The target is a LysR family transcriptional regulator from *Marinomonas hwangdonensis*, and the binder is a small designed protein.

Target sequence: MNLDRFDFNQLYVFYVLYEERSLKHAAERMNLSQSAISHKLSGLRKTFNDPLFERKNRQMQPTLFSEKLVIEIEPIIKQLFSFYKKINDFRTIKSA

Starting binder sequence: SKEMEEATEDVQDELSDIDVLVVKSQNDPNISKKDKKKLKKKGEAAKKKFLKEELKLASPKKNRKLTKKIKKAGKKLEKLAKKAAKANQ

Co-folded model of the target and the binder:
């Protein structure tokens, strides 16, 4: 497994969970099973030693740590998507 | 189906609650290192057991019964963590 790619997938799962606040909706958005999303969240919890999300009043709520983490991750996610878009443009560019 | 997706979500939510209990116990300064290790082992074993049961299930009714079992296991784990924290104070 590519370690760099593994780390990005986990960060993106965290970001999607932060936006969706739901295992079901995150699974739908990423085209993964709910079990797969839950497994990835379990790994993230071990990595950061924090629950990241807890149920409060039957809703998935981010922890204080997650609120701080998303501030750091969001610009990284946005830069990676911008770079991916540029890579796709390279694919379509053929210099004569 | 929608019913299966909702029942699956409930199972995964209860498994997530066990994760939260384990992580909180690891961060509790009132729980000894020995008891932290035991609680982590018990939580991981419970999750592994219930994930295997969930993979075998094919109906919302069975998933709802599994959800109740996971919730009971979580409550037992929470009581053990509180008892371990109190004993170390």
């Amino acid at each position: 497994m590519n370690l760099d790619r593994f780390d990005f997938n986990q960060l993106y799962v965290f970001y999607v969970l932060y936006e969706e606040r739901s295992l079901k909706h995150a699974a739908e958005r990423m085209n993964l099973s709910q079990s797969a999303i839950s497994h990835k969240l379990s790994g993230l919890r071990k990595t950061f030693n924090d629950p990241l999300f807890e149920r409060k009043n039957r809703q998935m709520q981010p922890t204080l740590f997650s609120e701080k983490l998303v501030i750091e991750i969001e610009p990284i996610i946005k830069q990676l998507f911008s770079f991916y878009k540029k890579i796709n443009d390279f694919r379509t560019i053929k210099s004569a | 189906s929608k019913e299966m997706e909702e029942a699956t979500e409930d199972v995964q939510d209860e498994l997530s609650d066990i994760d939260v209990l384990v992580v909180k116990s690891q961060n509790d300064p009132n729980i000894s290192k020995k008891d932290k290790k035991k609680l982590k082992k018990k939580g991981e074993a419970a999750k592994k057991k219930f994930l295997k049961e969930e993979l075998k299930l094919a109906s919302p009714k069975k998933n709802r019964k599994l959800t109740k079992k996971i919730k009971k296991a979580g409550k037992k784990l929470e009581k053990l963590a509180k008892k371990a924290a109190k004993a170390n104070q």

The structures and binding effects below are all model predictions, not experimental findings.

Problem: Glu14 sits in the binder's first helix. Does E14D improve binding to the target?

Solution: No, it is predicted to make binding worse, so the starting design remains the running best. Glu14 forms a salt bridge with the target's Arg55. Asp14 keeps the negative charge on a shorter side chain, and the model finds no reliable placement for it. The likely lesson is that charge alone is not enough here and that reach matters too.

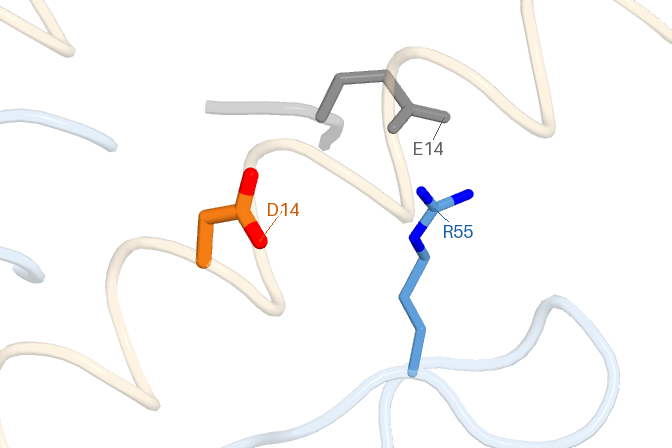
E14D laid onto the earlier design's pose, with the old side chain in gray, the new one in orange and the target's Arg55 in blue. The close-ups each come from a single predicted structure, whose polar contacts are dashed; only those that persist from model to model count as bonds in the text.

Problem: Val23 lies further along the same helix. How would you characterise the impact of E14W + V23Y on the bound state?

Solution: The bound state is predicted to be destabilised, and the starting design is kept. Glu14 pairs with the target's Arg55, while Val23 packs against the target's Asp50 and Pro51. Neither Trp14 nor Tyr23 settles into a trustworthy position. Trp14 has no negative charge to offer Arg55, which probably hurts, but the mutant cannot show how much of the loss belongs to either substitution.

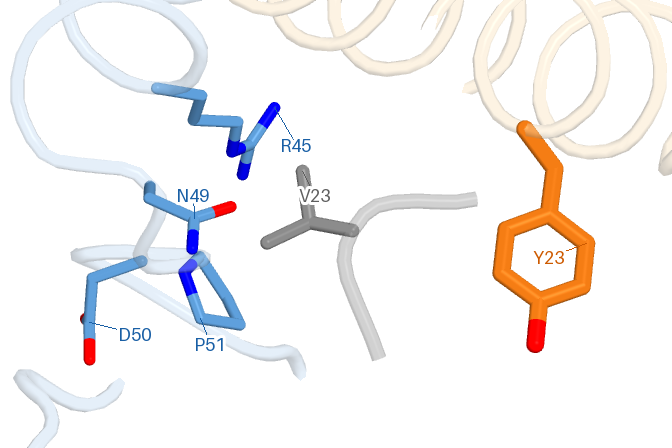
V23Y laid onto the earlier design's pose, with the target's Arg45, Asn49, Asp50 and Pro51.

Problem: Glu44 is in the binder's second helix. What does E44D do to binding?

Solution: It is predicted to strengthen binding by a large margin, and this mutant becomes the running best. The contacts do not explain why. Glu44 makes only marginal contact with the target's Lys46, and Asp44 makes no lasting contact at all. The binder's Lys40 now lies near Lys46, but two positive charges side by side would not be expected to help.

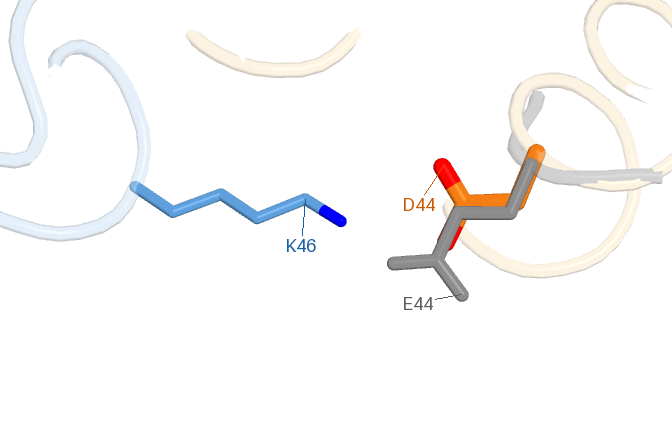
E44D in the binder's second helix, with the target's Lys46.

Problem: Compare the E14D + V23W variant with the running best: which is predicted to bind the target more tightly?

Solution: The running best does, by a large predicted margin, and it stays in place. The substitutions replace the Glu14 partner of the target's Arg55 and the small Val23 side chain that packs on Asp50 and Pro51. Neither new residue has a dependable modelled position. E14D was also unfavourable by itself in the starting design, so it may contribute here. Trp23 is much bulkier than valine, but its own share of the loss is not isolated.

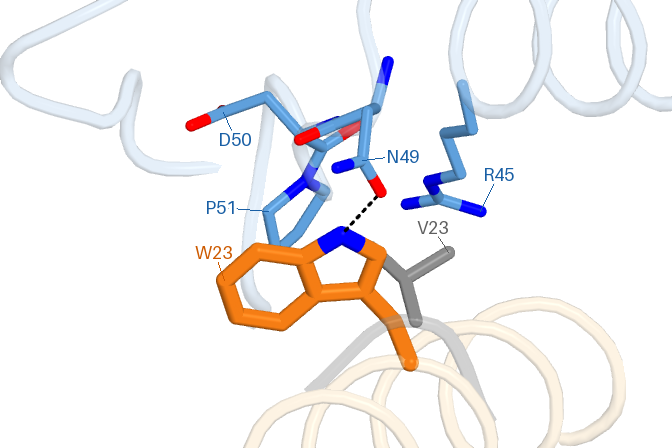
V23W in the binder's first helix, with the target's Arg45, Asn49, Asp50 and Pro51.

Problem: Glu6 is near the start of the first helix. Should E6Q go into the affinity-maturation round?

Solution: Optional; predicted binding seems unaffected, and the running best is unchanged. Glu6 only grazes the target's Lys24, and Gln6 has no stable contact. Removing the negative charge probably costs little because, in this version of the binder, that charge is hardly used.

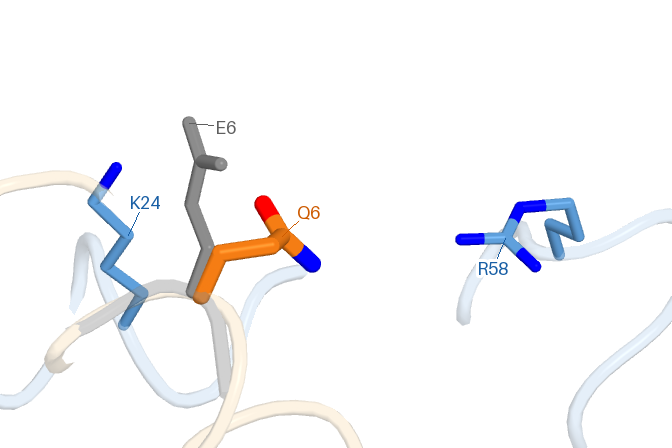
E6Q in the binder's first helix, with the target's Lys24 and Arg58.

Problem: Gln26 lies towards the far end of the first helix. Does Q26E improve binding to the target?

Solution: No, it is predicted to be roughly neutral, and the substitution is not carried forward. Both Gln26 and Glu26 make only slight contact with the target's Asn49. Adding a negative charge apparently gains nothing, plausibly because Asn49 is uncharged and offers no opposite charge to pair with.

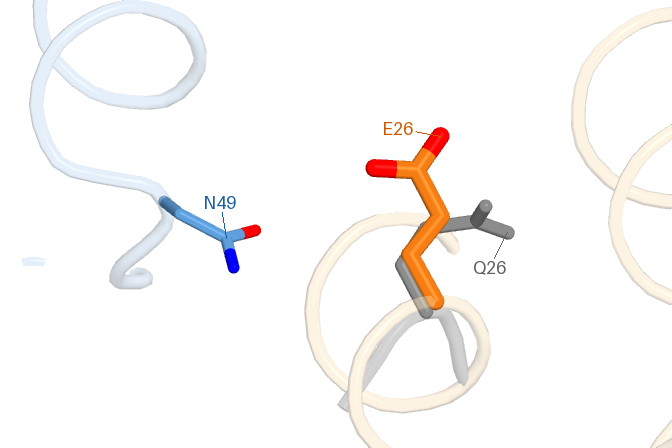
Q26E in the binder's first helix, with the target's Asn49.

Problem: Asp13 is in the middle of the first helix. How would you characterise the impact of D13L on the bound state?

Solution: The bound state is predicted to be stabilised, and D13L joins E44D in the running best. Asp13 packs against the target's Arg55 without a salt bridge. Leu13 packs against Arg55, Arg58 and Leu23, so a greasy side chain probably suits this patch better. Nearby, the model also gains salt bridges from the binder's Glu5 to the target's Lys24, and from Glu9 and Asp10 to Arg58, while Glu9 gives up its packing on Lys24.

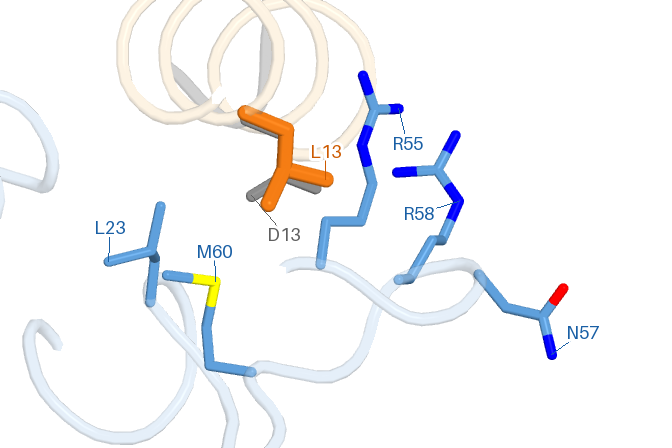
D13L in the binder's first helix, with the target's Leu23, Arg55, Asn57, Arg58 and Met60.

Problem: The binder's own Glu54, not to be confused with the target's Glu54, is in its second helix. What does E54R do to binding?

Solution: It is predicted to weaken binding, so the running best keeps Glu54. The contacts give little reason: Glu54 only brushes the target's Ser35, and Arg54 holds no steady contact. The substitution reverses the charge, but the model does not show what that disturbs.

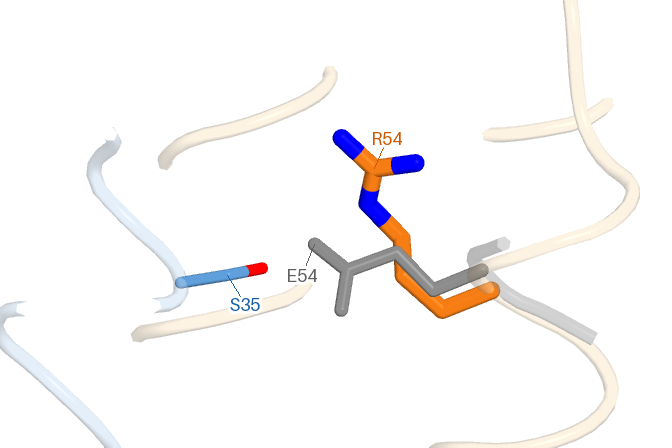
E54R in the binder's second helix, with the target's Ser35.

Problem: Gln12 is in the first helix and Lys33 in the second. Compare the Q12F + K33E variant with the running best: which is predicted to bind the target more tightly?

Solution: The Q12F + K33E variant, and it becomes the running best. Gln12 packs on the target's Gln34 and Ser35 and hydrogen-bonds to Ser38. Phe12 gives up that hydrogen bond but packs on all three residues. Its larger nonpolar surface may compensate for the lost polar contact. Residue 33 has no steady target contact before or after, yet the pair was tested together, so the credit stays shared. Glu9 also packs on the target's Lys24 again.

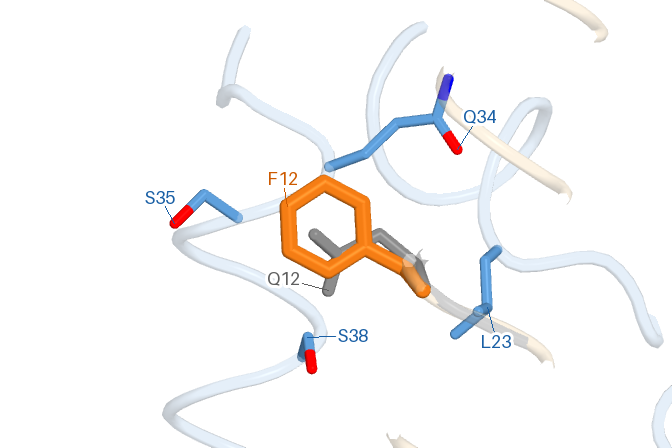
Q12F in the binder's first helix, with the target's Leu23, Gln34, Ser35 and Ser38.

Problem: Asp10 is in the first helix and Lys47 in the second. Should D10V + K47T go into the affinity-maturation round?

Solution: No; it is predicted to undermine binding, and both original residues are retained. Asp10 forms a salt bridge with the target's Arg58, and Lys47 hydrogen-bonds to Ser42. Val10 and Thr47 keep no steady contact with the target. Uncharged valine cannot replace the salt bridge, a probable cost, although the separate effects remain unknown.

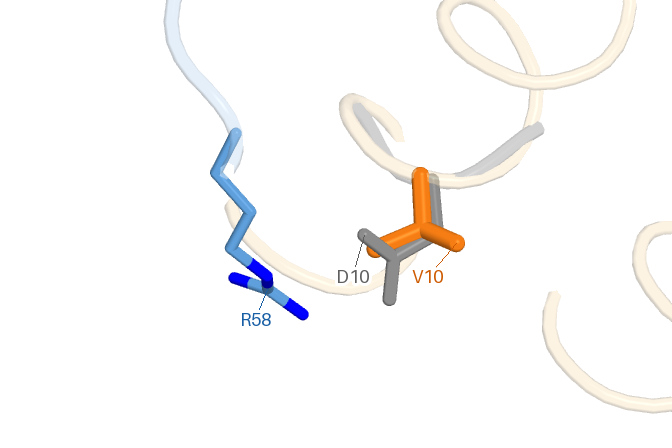
D10V in the binder's first helix, with the target's Arg58.

Problem: Glu9 is in the first helix, and the binder's Leu57 is in a loop. Does E9H + L57N improve binding to the target?

Solution: Yes, it is predicted to, and this mutant becomes the running best. Glu9 packs on the target's Lys24 and forms a salt bridge with Arg58. His9 keeps the packing and makes a hydrogen bond to Arg58 instead. Meanwhile, the binder's Glu6 gains salt bridges with Lys24 and Arg58, which may offset the acid lost at position 9. Residue 57 has no steady target contact in either version, but its contribution is not tested separately.

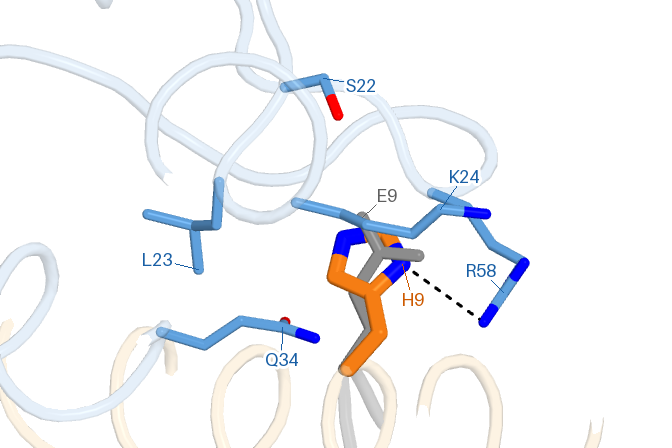
E9H in the binder's first helix, with the target's Ser22, Leu23, Lys24, Gln34 and Arg58.

Problem: Position 13 now holds leucine. How would you characterise the impact of L13I on the bound state?

Solution: The bound state is predicted to be essentially unaltered, and Leu13 stays in the running best. Leucine and isoleucine both pack on the target's Arg55 and Arg58. They are equal in size and similarly nonpolar, which probably explains why the exchange matters so little.

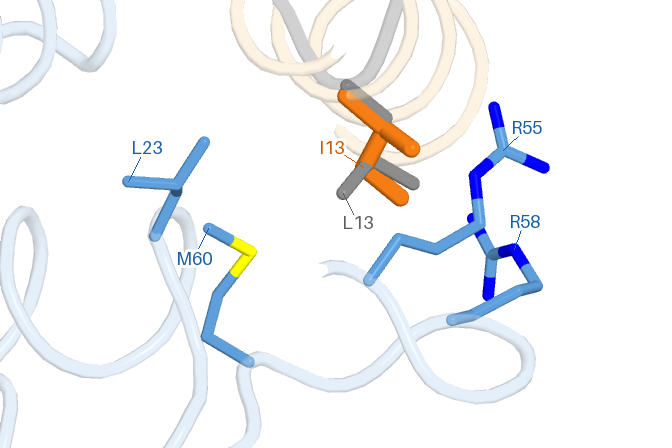
L13I in the binder's first helix, with the target's Leu23, Arg55, Arg58 and Met60.

Problem: Ser16 and Asp19 are both in the first helix. What does S16W + D19S do to binding?

Solution: It is predicted to weaken binding greatly, so neither substitution is kept. Ser16 hydrogen-bonds to the target's Arg45. Asp19 packs on Arg45, forms a salt bridge with it and hydrogen-bonds to Ser42. Neither replacement has a convincing modelled position. Ser19 lacks the charge needed for the salt bridge, and Trp16 is far bulkier than serine. Either could be harmful, but the double mutant cannot separate them.

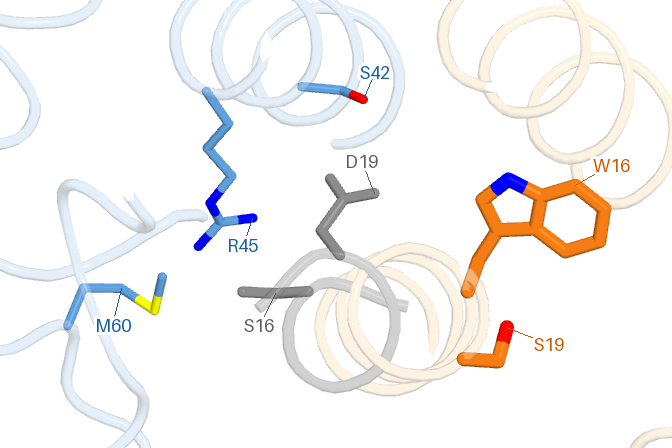
S16W and D19S laid onto the earlier design's pose, with the target's Ser42, Arg45 and Met60.

Problem: The binder's Lys24 is in the first helix. Compare the K24R variant with the running best: which is predicted to bind the target more tightly?

Solution: Neither; they look equivalent, and Lys24 is retained. Both lysine and arginine pack on the target's Pro51 and form a salt bridge with its Glu54. The shared positive charge is the likely reason that either is tolerated.

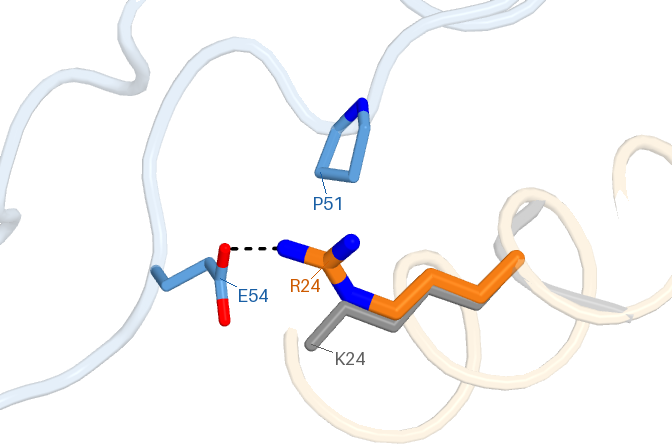
K24R in the binder's first helix, with the target's Pro51 and Glu54.

Problem: Should K24P go into the affinity-maturation round?

Solution: No; it is predicted to undermine binding severely, and the running best still has Lys24. Proline cannot form the salt bridge that lysine makes with the target's Glu54, and it is poorly suited to the middle of a helix. Either fault could contribute, and the model offers no reliable placement for Pro24.

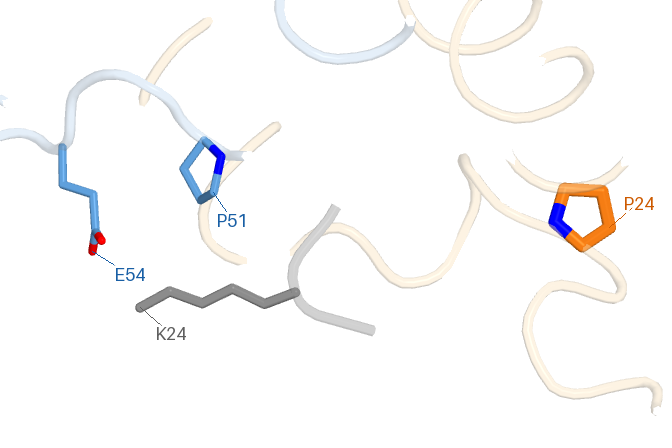
K24P laid onto the earlier design's pose, with the target's Pro51 and Glu54.

Problem: Position 12 now holds phenylalanine, and position 23 still holds valine. Does F12H + V23E improve binding to the target?

Solution: No, it is predicted to make binding far worse, and the running best stands. Phe12 packs on the target's Gln34, Ser35 and Ser38, while Val23 packs on Asp50 and Pro51. Neither His12 nor Glu23 is placed with confidence. Glu23 would bring a negative charge towards Asp50, a plausible source of repulsion, but the blame cannot be divided between the two.

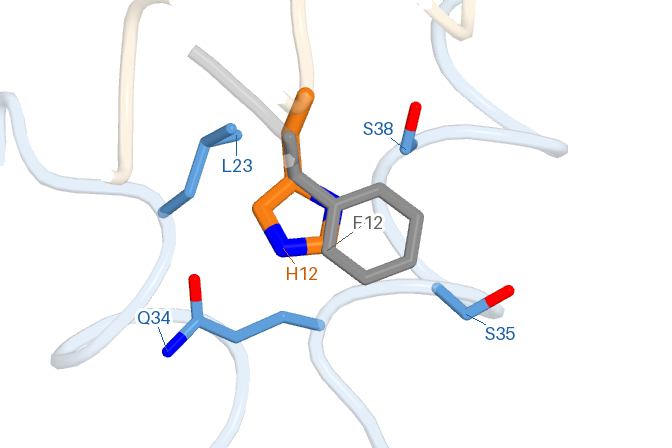
F12H in the binder's first helix, with the target's Leu23, Gln34, Ser35 and Ser38.

The overall best design is therefore the one carrying E44D, D13L, Q12F + K33E and E9H + L57N. It is predicted to bind far better than the starting design.

Final binder sequence: SKEMEEATHDVFLELSDIDVLVVKSQNDPNISEKDKKKLKKKGDAAKKKFLKEELKNASPKKNRKLTKKIKKAGKKLEKLAKKAAKANQ

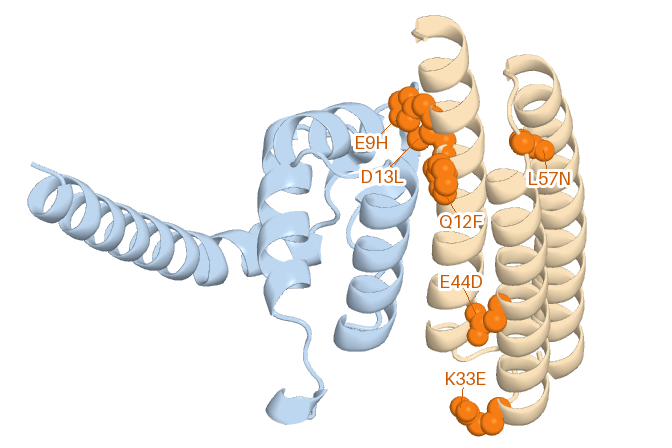
The whole final complex, with the target in pale blue, the binder in pale orange and the side chains that differ from the start as orange spheres.

Taken together, the predictions favor a first helix that matches its charges to the target and fills the spaces between them with nonpolar side chains. Position 14 appears to need glutamate for the target's Arg55, since even aspartate is predicted to be worse. Position 13 favors leucine or isoleucine over aspartate. Position 24 accepts lysine or arginine opposite the target's Glu54, but not proline.

Other lessons are less certain because substitutions were paired. Phenylalanine at 12 and histidine at 9 each belong to a favorable pair. Keeping Asp10 for Arg58, and Ser16 and Asp19 for Arg45, looks prudent. So does keeping the small, nonpolar Val23 beside Asp50 and Pro51, as every mutant that replaces it with tyrosine, tryptophan or glutamate is predicted to do worse, always alongside another change.

In the second helix, Asp44 is strongly favored and arginine at 54 is disfavored, though the contacts explain neither. The main things to avoid are losing acids that face the target's arginines, putting proline at position 24 and assuming that a bulkier side chain will find room.